The target is the CT398-like coiled coil hairpin domain-containing protein from Akkermansia glycaniphila.

Target sequence: MIGGMEHRDLTDLLILQERDMQIVKLQRSLKAIPEQRTQLMQRAKDREKALLAARKAAQEHELSIKQIELEVKSKEALLAKLKIQQMETRKNDEYLAFASQIDTTASLIGDLETQQLELMERQPALQEAEQAARQRFEAARTSLKEQLAKFDAASERDGALVKQLLEERKALRAKVEPELLATYESIGKSRGLPVVIELPDDGVCPGCNMQVTEDVRGKVLIKLEVERCPNCGRILR

Starting minibinder sequence: MSEEEIRELTRELLKMSAIQVLLALFREYPDLSVDDLARVHDAHAAAKENPDLIDEAYDEIFEILKEASS

The two are predicted to dock like this:
């Protein structure tokens, strides 16, 4: 060293920061996994809800067909009874009353039979919808099991890597000068990584996008002391 | 999270493995600084190696998570 031109040594801090940036990258990768798992679980739940709704709709429709069929049979029995009673009466006013009831009952049977046919025409579409919903649910359930296993394996692998990096970080951290380390960790907590950044030729701090003064820019170029961005506090190199 | 929820989470973290702790922290505290993450990891590891340190680990982890939640 000649003439006091020695740069403040950032070597140990840059090594620590590179390690910490690897940990942050893994944090972000691992952060996405719980959301992806939740989305897959929600898709399977949505497919199950769709299956249950389609099954309920098909069952309620089948019950409606059966209820109309029973009502038609009941009205047909009533119609048969009314025709017998009409033939047995000897009073003209009773005969005409039975005729009116027969006409009304026959009209109701016709209306019910029209409704029955309309319901029966729709039944195959409901049965097909239930079968399609079942197939979609079973496929989603199978895909969920496979993808959850992949997410669990990735989480274990990347979690083990973070653990290893944190254990190695301890020795790297111990090499950094205490005052420099305190600045690094304070800015990292408040502003995030990177804390140590290269000041471009244009003098714009990449961390906060503010122009530094020519005085600060000149001091960074001289490399005699640790220089900080006056706006965000990041360490400029 | 309420203070009681943070206390319960801290108790649960001390029962977990180191990897389970890290995965839980990434889920519940995704913006935790690397230094705070390292402090939680170190406190947990110390308590696993020496059960006499569990109360100290609890206090340190709880305070880190409480600050991160504010």
């Amino acid at each position: 060293m000649i003439g006091g031109m020695e740069h403040r040594d950032l070597t140990d801090l840059l090594i620590l920061q590179e390690r910490d940036m690897q940990i942050v990258k893994l944090q972000r990768s691992l952060k996405a996994i719980p959301e992806q798992r939740t989305q897959l679980m929600q898709r399977a739940k949505d497919r199950e809800k769709a299956l249950l709704a389609a099954r309920k709709a098909a069952q309620e429709h089948e019950l409606s067909i059966k209820q109309i069929e029973l009502e038609v049979k009941s009205k047909e029995a009533l119609l048969a009874k009314l025709k017998i009673q009409q033939m047995e009466t000897r009073k003209n006013d009773e005969y005409l009353a039975f005729a009116s009831q027969i006409d009304t009952t026959a009209s109701l049977i016709g209306d019910l039979e029209t409704q029955q046919l309309e319901l029966m025409e729709r039944q195959p579409a409901l049965q097909e919808a239930e079968q399609a919903a079942r197939q979609r649910f079973e496929a989603a359930r199978t895909s969920l099991k496979e993808q959850l296993a992949k997410f669990d394996a990735a989480s274990e692998r990347d979690g083990a890597l973070v653990k290893q990096l944190l254990e190695e970080r301890k020795a790297l951290r111990a090499k950094v000068e205490p005052e420099l380390l305190a600045t690094y960790e304070s800015i990292g907590k408040s502003r995030g990584l990177p804390v140590v950044i290269e000041l471009p030729d244009d003098g714009v701090c990449p961390g906060c996008n503010m122009q530094v003064t020519e005085d600060v820019r000149g001091k960074v170029l001289i490399k005699l002391e640790v220089e900080r961005c006056p706006n965000c506090g990041r360490i400029l190199r | 999270m309420s203070e009681e929820e943070i206390r319960e989470l801290t108790r649960e973290l001390l029962k977990m493995s180191a990897i389970q702790v890290l995965l839980a922290l990434f889920r519940e505290y995704p913006d935790l600084s690397v230094d705070d993450l390292a402090r939680v990891h170190d406190a947990h590891a110390a308590a696993k190696e020496n059960p006499d340190l569990i109360d100290e680990a609890y206090d340190e982890i709880f305070e880190i998570l409480k600050e991160a939640s504010s």

Every structure and outcome described here is a prediction, and none rests on a binding measurement.

## Variant 1: L22I/D35N/H41R

Each variant is compared with the template, the best design so far, which at first is the starting minibinder. Its L22, in helix 2, lies against target V162, K163 and L166. In helix 3, D35 forms salt bridges with target R169 and R173, and H41 touches target L166.

The modelled interface after L22I/D35N/H41R is plausibly far less stable, so the template stays. The binder settles in a different place: I22 meets target L148, N35 makes a backbone hydrogen bond with target E48, and R41 grazes target T38 and M41. Losing an acid and adding an arginine may suit the original, basic site poorly, but no single mutation can be blamed.

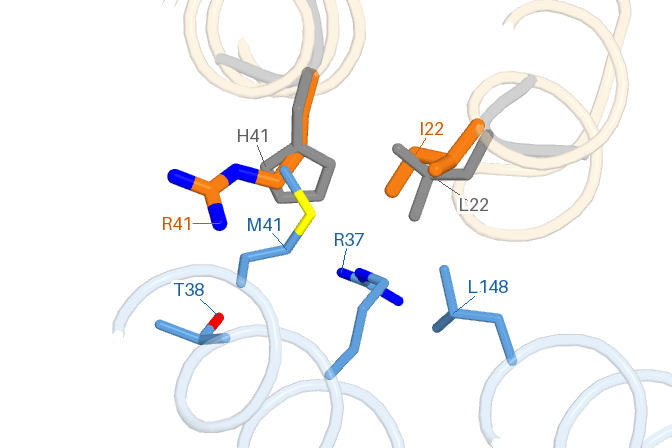
L22I and H41R, template superimposed, near target R37, T38, M41 and L148, with old side chains gray, new ones orange and target residues blue. Throughout, dashed lines are the polar contacts of just the one model drawn; the description keeps to bonds found in a majority of the models.

## Variant 2: L9F/I19V/H41F

Binder L9, in helix 1, has no steady contact with the target. I19, in helix 2, rests on target G159 and A160, and H41 touches target L166.

Predicted binding under L9F/I19V/H41F is improved, and this becomes the template. F9 remains uninvolved, V19 adds target K163, and F41 spans target K163, L166 and E167. Binder D42 also reaches target K170. A phenyl ring may suit the leucine and the aliphatic stems of its charged neighbors, though the gain belongs to the three mutations together.

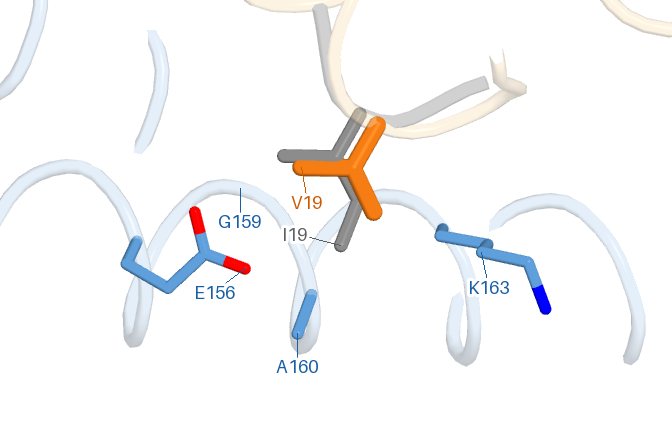
I19V with target E156, G159, A160 and K163.

## Variant 3: V34P

Binder V34, at the start of helix 3, contacts target D20, I23 and R169.

V34P gives a better predicted binder and is carried forward. P34 keeps target D20 and trades the other partners for V24 and L193, while binder D31 loses a salt bridge with target K31. Proline fits well in the first turn of a helix, so it may steady the backbone while offering a compact nonpolar surface.

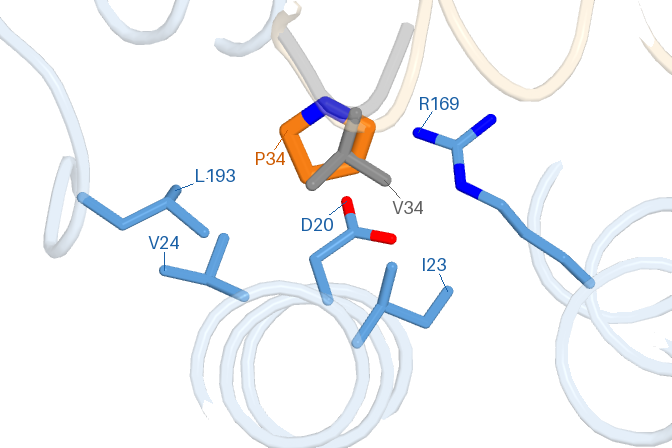
V34P with target D20, I23, V24, R169 and L193.

## Variant 4: P30H

Binder P30, in the loop between helices 2 and 3, touches target K31 and makes a backbone hydrogen bond with target Q27.

All told, the P30H variant is predicted to bind about as well as the template, which is kept. H30 still touches target K31, but the backbone bonds from binder positions 30 and 32 to target Q27 disappear. They apparently contribute little.

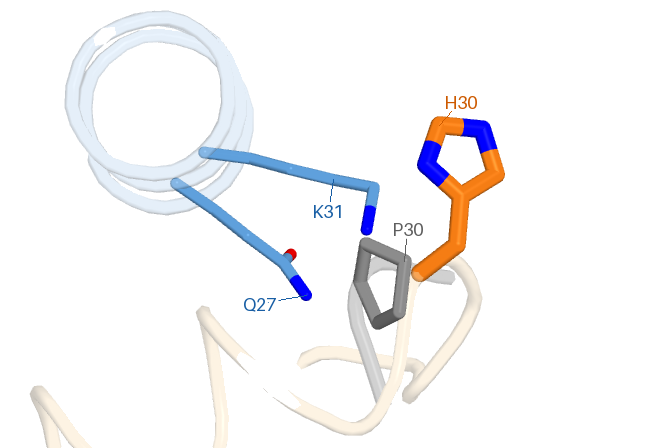
P30H with target Q27 and K31.

## Variant 5: L37F

Binder L37, in helix 3, sits against target L166.

The L37F variant's predicted affinity sinks far below the template's, and the mutation is dropped. The binder can no longer be placed with confidence, so there are no reliable new contacts to read. A rigid aromatic ring is probably too bulky for the space that leucine fills.

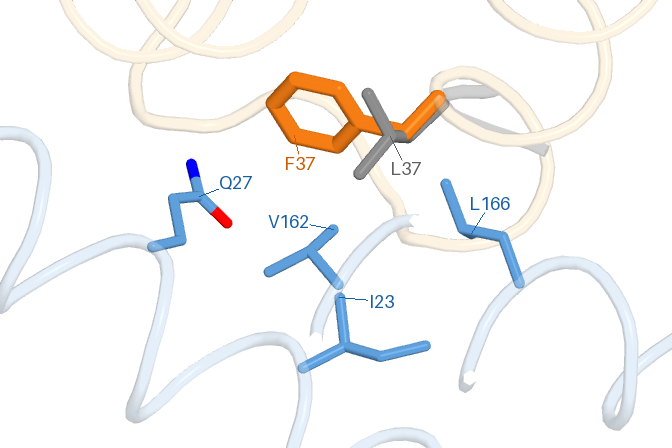
L37F with target I23, Q27, V162 and L166.

## Variant 6: F26A/P30N

Binder F26, in helix 2, contacts target Q27, L30 and V162. P30 touches target K31 and bonds to target Q27 through its backbone.

The F26A/P30N pair boosts predicted affinity, making this the new template. A26 touches only target L30, and N30 keeps target K31 without the backbone bond. Binder L37 now reaches target Q27. Removing the ring may let the helices settle closer to the target, although the loop mutation could also contribute.

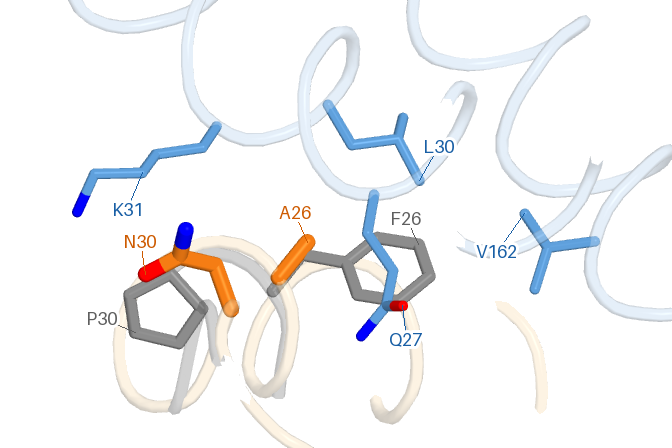
F26A and P30N with target Q27, L30, K31 and V162.

## Variant 7: L23N

Binder L23, in helix 2, leans on target L30.

The modelled interface after L23N is plausibly as stable as before, and the template is unchanged. N23 only brushes target L30, S155 and G159, while binder R27 gains a backbone hydrogen bond with target K31. Either the leucine contact is modest or the new bond offsets its loss.

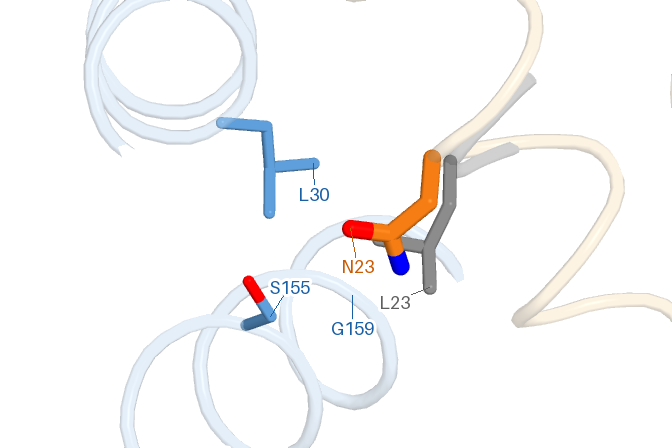
L23N with target L30, S155 and G159.

## Variant 8: L23N/S33P/D35P

Binder L23 touches target L30, and loop residue S33 touches target K189. D35 pairs with target R169 and R173 but also lies against the like-charged target E185.

Predicted binding under L23N/S33P/D35P is preserved, and the template stays. N23 again makes only glancing contacts, P33 keeps target K189, and P35 touches target E185 with no salt bridges. Binder P34 shifts from target L193 to I23, and binder R39 is no longer close to target K189. Relief from like charges, perhaps with a stiffer backbone, may make up for the lost bridges.

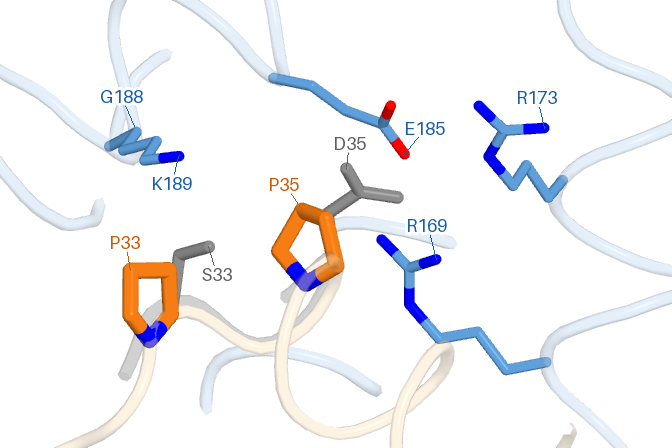
D35P and S33P with target R169, R173, E185, G188 and K189.

## Variant 9: V19K/L22F/S33P

Binder V19 rests on target G159, L22 lies across target V162, K163 and L166, and S33 touches target K189.

V19K/L22F/S33P gives a much worse predicted binder and is discarded. K19 forms a salt bridge with target E156, F22 moves to target L30, G159 and V162, and P33 keeps target K189. Binder A18, L23 and F41 lose target K163, L30 and E167 respectively, despite some new contacts nearby. Since S33P was tolerated in variant 8, the likelier cause is that the larger side chains disturb the seating of helix 2.

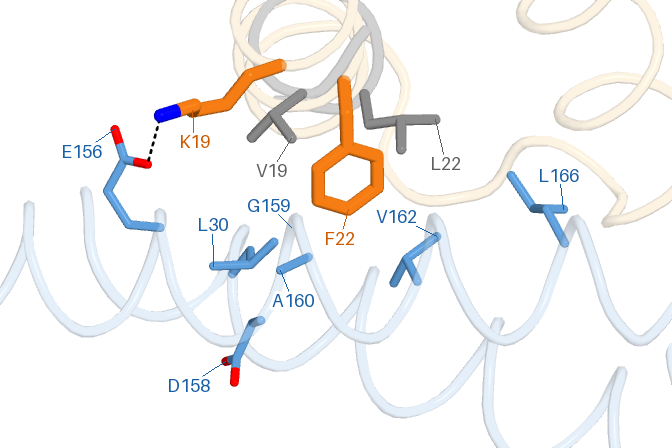
L22F and V19K with target L30, E156, D158, G159, A160, V162 and L166.

## Variant 10: D35E

Binder D35 bridges to target R169 and R173, beside target E185.

All told, the D35E variant is predicted to bind far more weakly, so aspartate stays. No reliable binding position emerges. Glutamate keeps the charge but reaches farther, which might be awkward near target E185 with this template's loop. The contacts offer no firm explanation.

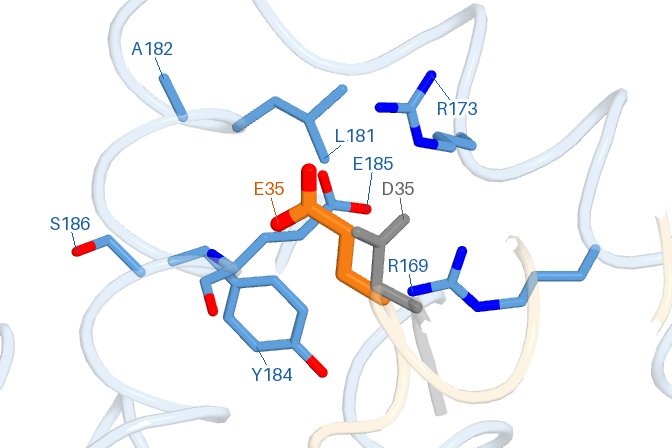
D35E, overlaid on the template's pose, with target R169, R173, L181, A182, Y184, E185 and S186.

## Variant 11: L32N

Binder L32, in the loop before helix 3, only skims target Q27.

The L32N variant's predicted affinity falls below the template's, and leucine is retained. N32 has no steady target contact, while binder L23 picks up target S155. Such small changes hardly explain the loss. Leucine may instead support the loop within the binder itself.

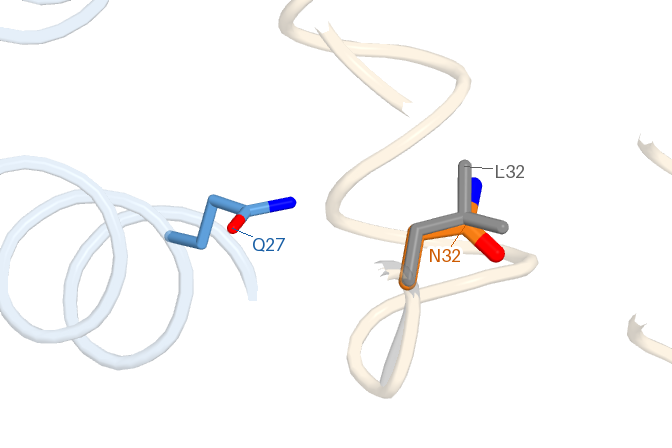
L32N with target Q27.

## Variant 12: P34D/D35E/D42E

All three binder positions lie in helix 3. P34 contacts target D20, V24 and L193, D35 pairs with target R169 and R173, and D42 grazes target K170.

The P34D/D35E/D42E combination severely compromises predicted affinity and is set aside. The placement of the binder becomes uncertain. An aspartate at 34 could be repelled by target D20, but D35E alone does similar damage to this template, so the other mutations cannot be judged.

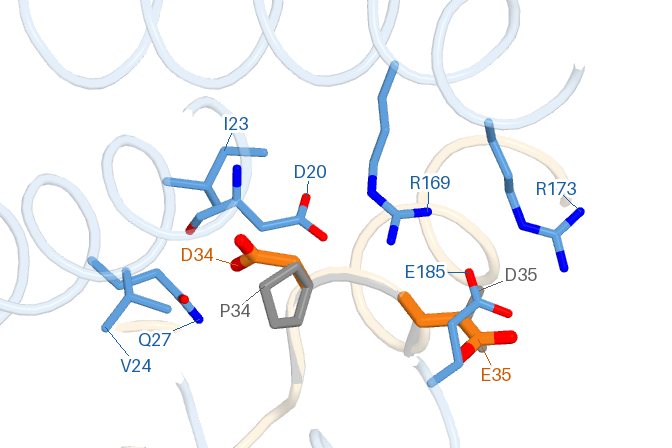
P34D and D35E, overlaid on the template's pose, with target D20, I23, V24, Q27, R169, R173 and E185.

## Variant 13: Y29F/A45E

Binder Y29, in the loop after helix 2, lightly touches target Q27. A45, in helix 3, has no steady target contact.

The modelled interface after Y29F/A45E is plausibly just as stable, and the template stands. F29 keeps the faint contact, and E45 finds no partner. Both positions seem too peripheral for a lost hydroxyl or an added charge to matter.

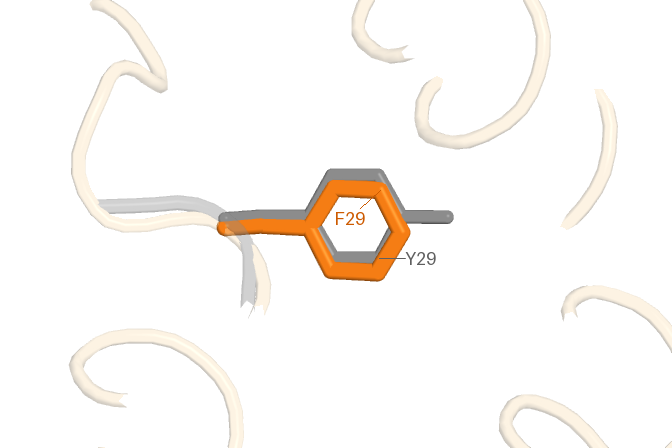
Y29F, with no target residue close enough to be drawn.

## Variant 14: N30D/P34W

Binder N30 touches target K31, and P34 nestles against target D20, V24 and L193.

Predicted binding under N30D/P34W is greatly impaired, and neither mutation is kept. D30 forms a salt bridge with target K31, and W34 retains proline's partners while adding target R169, Y184 and G188. Binder L23 and A38 gain contacts too, but D35 loses its bridges to both arginines. Those were dispensable in variant 8, so their loss may be a symptom of tryptophan crowding the start of helix 3. The effect of N30D is not isolated.

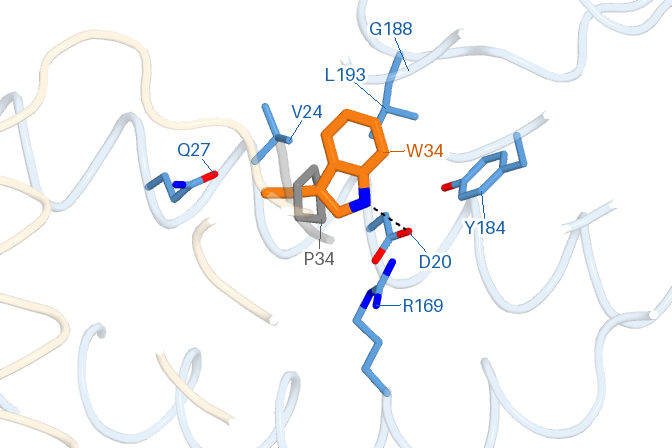
P34W with target D20, V24, Q27, R169, Y184, G188 and L193.

## Variant 15: A18P/F41H

Binder A18, in helix 2, touches target K163, and F41 covers target K163, L166 and E167.

A18P/F41H brings no appreciable change in predicted binding, so the template remains. P18 keeps target K163, and H41 keeps K163 and L166 but loses E167. Either ring seems able to cover this patch, which cautions against crediting the gain in variant 2 to H41F alone.

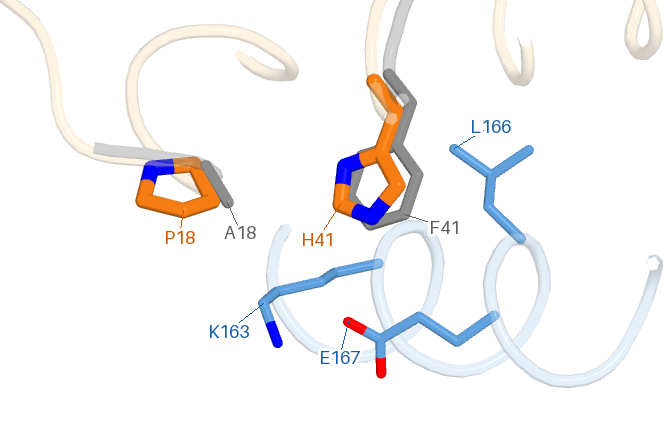
F41H and A18P with target K163, L166 and E167.

## Variant 16: N30P/D35E

Binder N30 touches target K31, while D35 pairs with target R169 and R173 next to E185.

All told, the N30P/D35E variant is predicted to bind much like the template, which is kept. P30 touches target K31, and E35 reproduces the aspartate's contacts, salt bridges included. Glutamate can therefore fit here, despite variant 10. Proline at 30 may shape the loop to accommodate it, but the contacts do not show how.

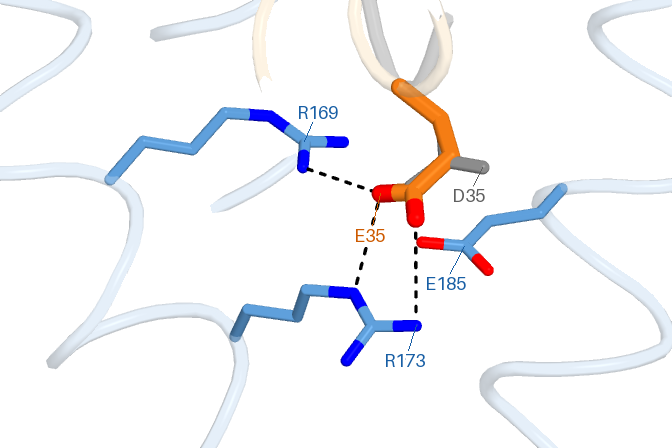
D35E with target R169, R173 and E185.

## Variant 17: N50D

Binder N50, in the loop after helix 3, makes no steady contact with the target.

The N50D variant's predicted affinity probably stays level with the template's, and the mutation is not adopted. D50 is also out of contact. Binder L23 gains target S155 and binder R39 moves away from target K189, apparently to little effect.

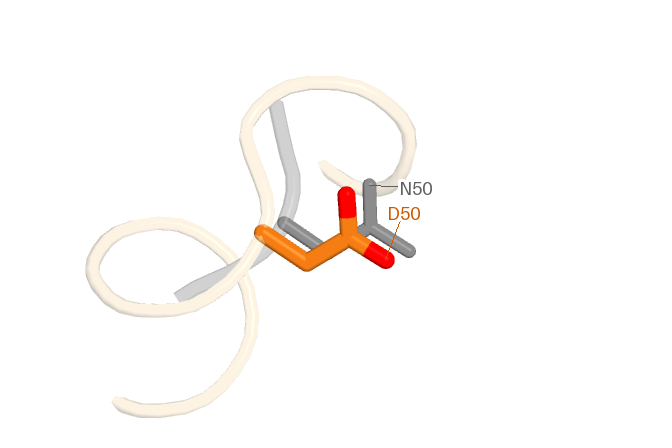
N50D, with no target residue near enough to be drawn.

## What the predictions favor

The best design overall is variant 6, which carries L9F/I19V/F26A/P30N/V34P/H41F. Its interface is modelled with confidence, and it is predicted to bind far better than the start.

Final sequence: MSEEEIREFTRELLKMSAVQVLLALAREYNDLSPDDLARVFDAHAAAKENPDLIDEAYDEIFEILKEASS

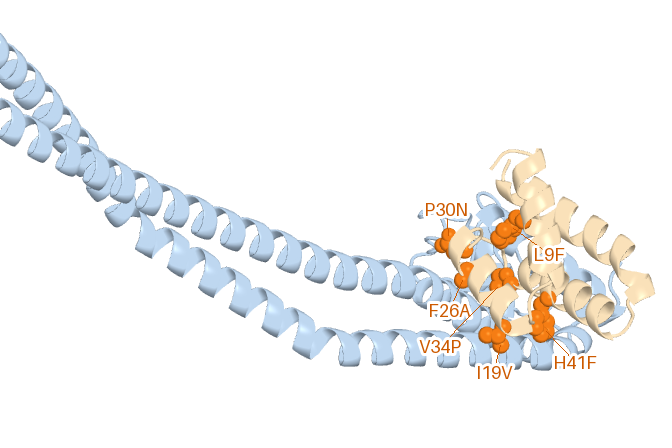
The whole final complex, with the target pale blue, the binder pale orange and side chains that differ from the start as orange spheres.

The predictions favor small to medium nonpolar side chains along binder helix 2: A18 against target K163, V19 over G159, L22 across V162, K163 and L166, and A26 against L30. In helix 3, they favor proline at 34 against target D20, V24 and L193, leucine at 37 against Q27 and L166, and a flat ring at 41 over K163 and L166. Of these choices, V34P is the only gain traced to a single mutation.

Acidic binder residues complement the target's basic patch, with D35 facing R169 and R173, and D36 and E67 facing K189. Aspartate is the safer acid at 35, since glutamate is tolerated only alongside P30, and a proline-containing variant does without the charge altogether. Binder positions 23, 29, 30, 33, 45 and 50 accept some substitution, whereas L32 is worth keeping despite its faint contact.

Above all, the predictions argue against extra bulk in the middle of the interface. Phenylalanine at binder position 37 is costly alone, as are combinations that enlarge 19 and 22 or put tryptophan at 34. Preserving the fit of helices 2 and 3 appears to matter more than adding contacts or salt bridges.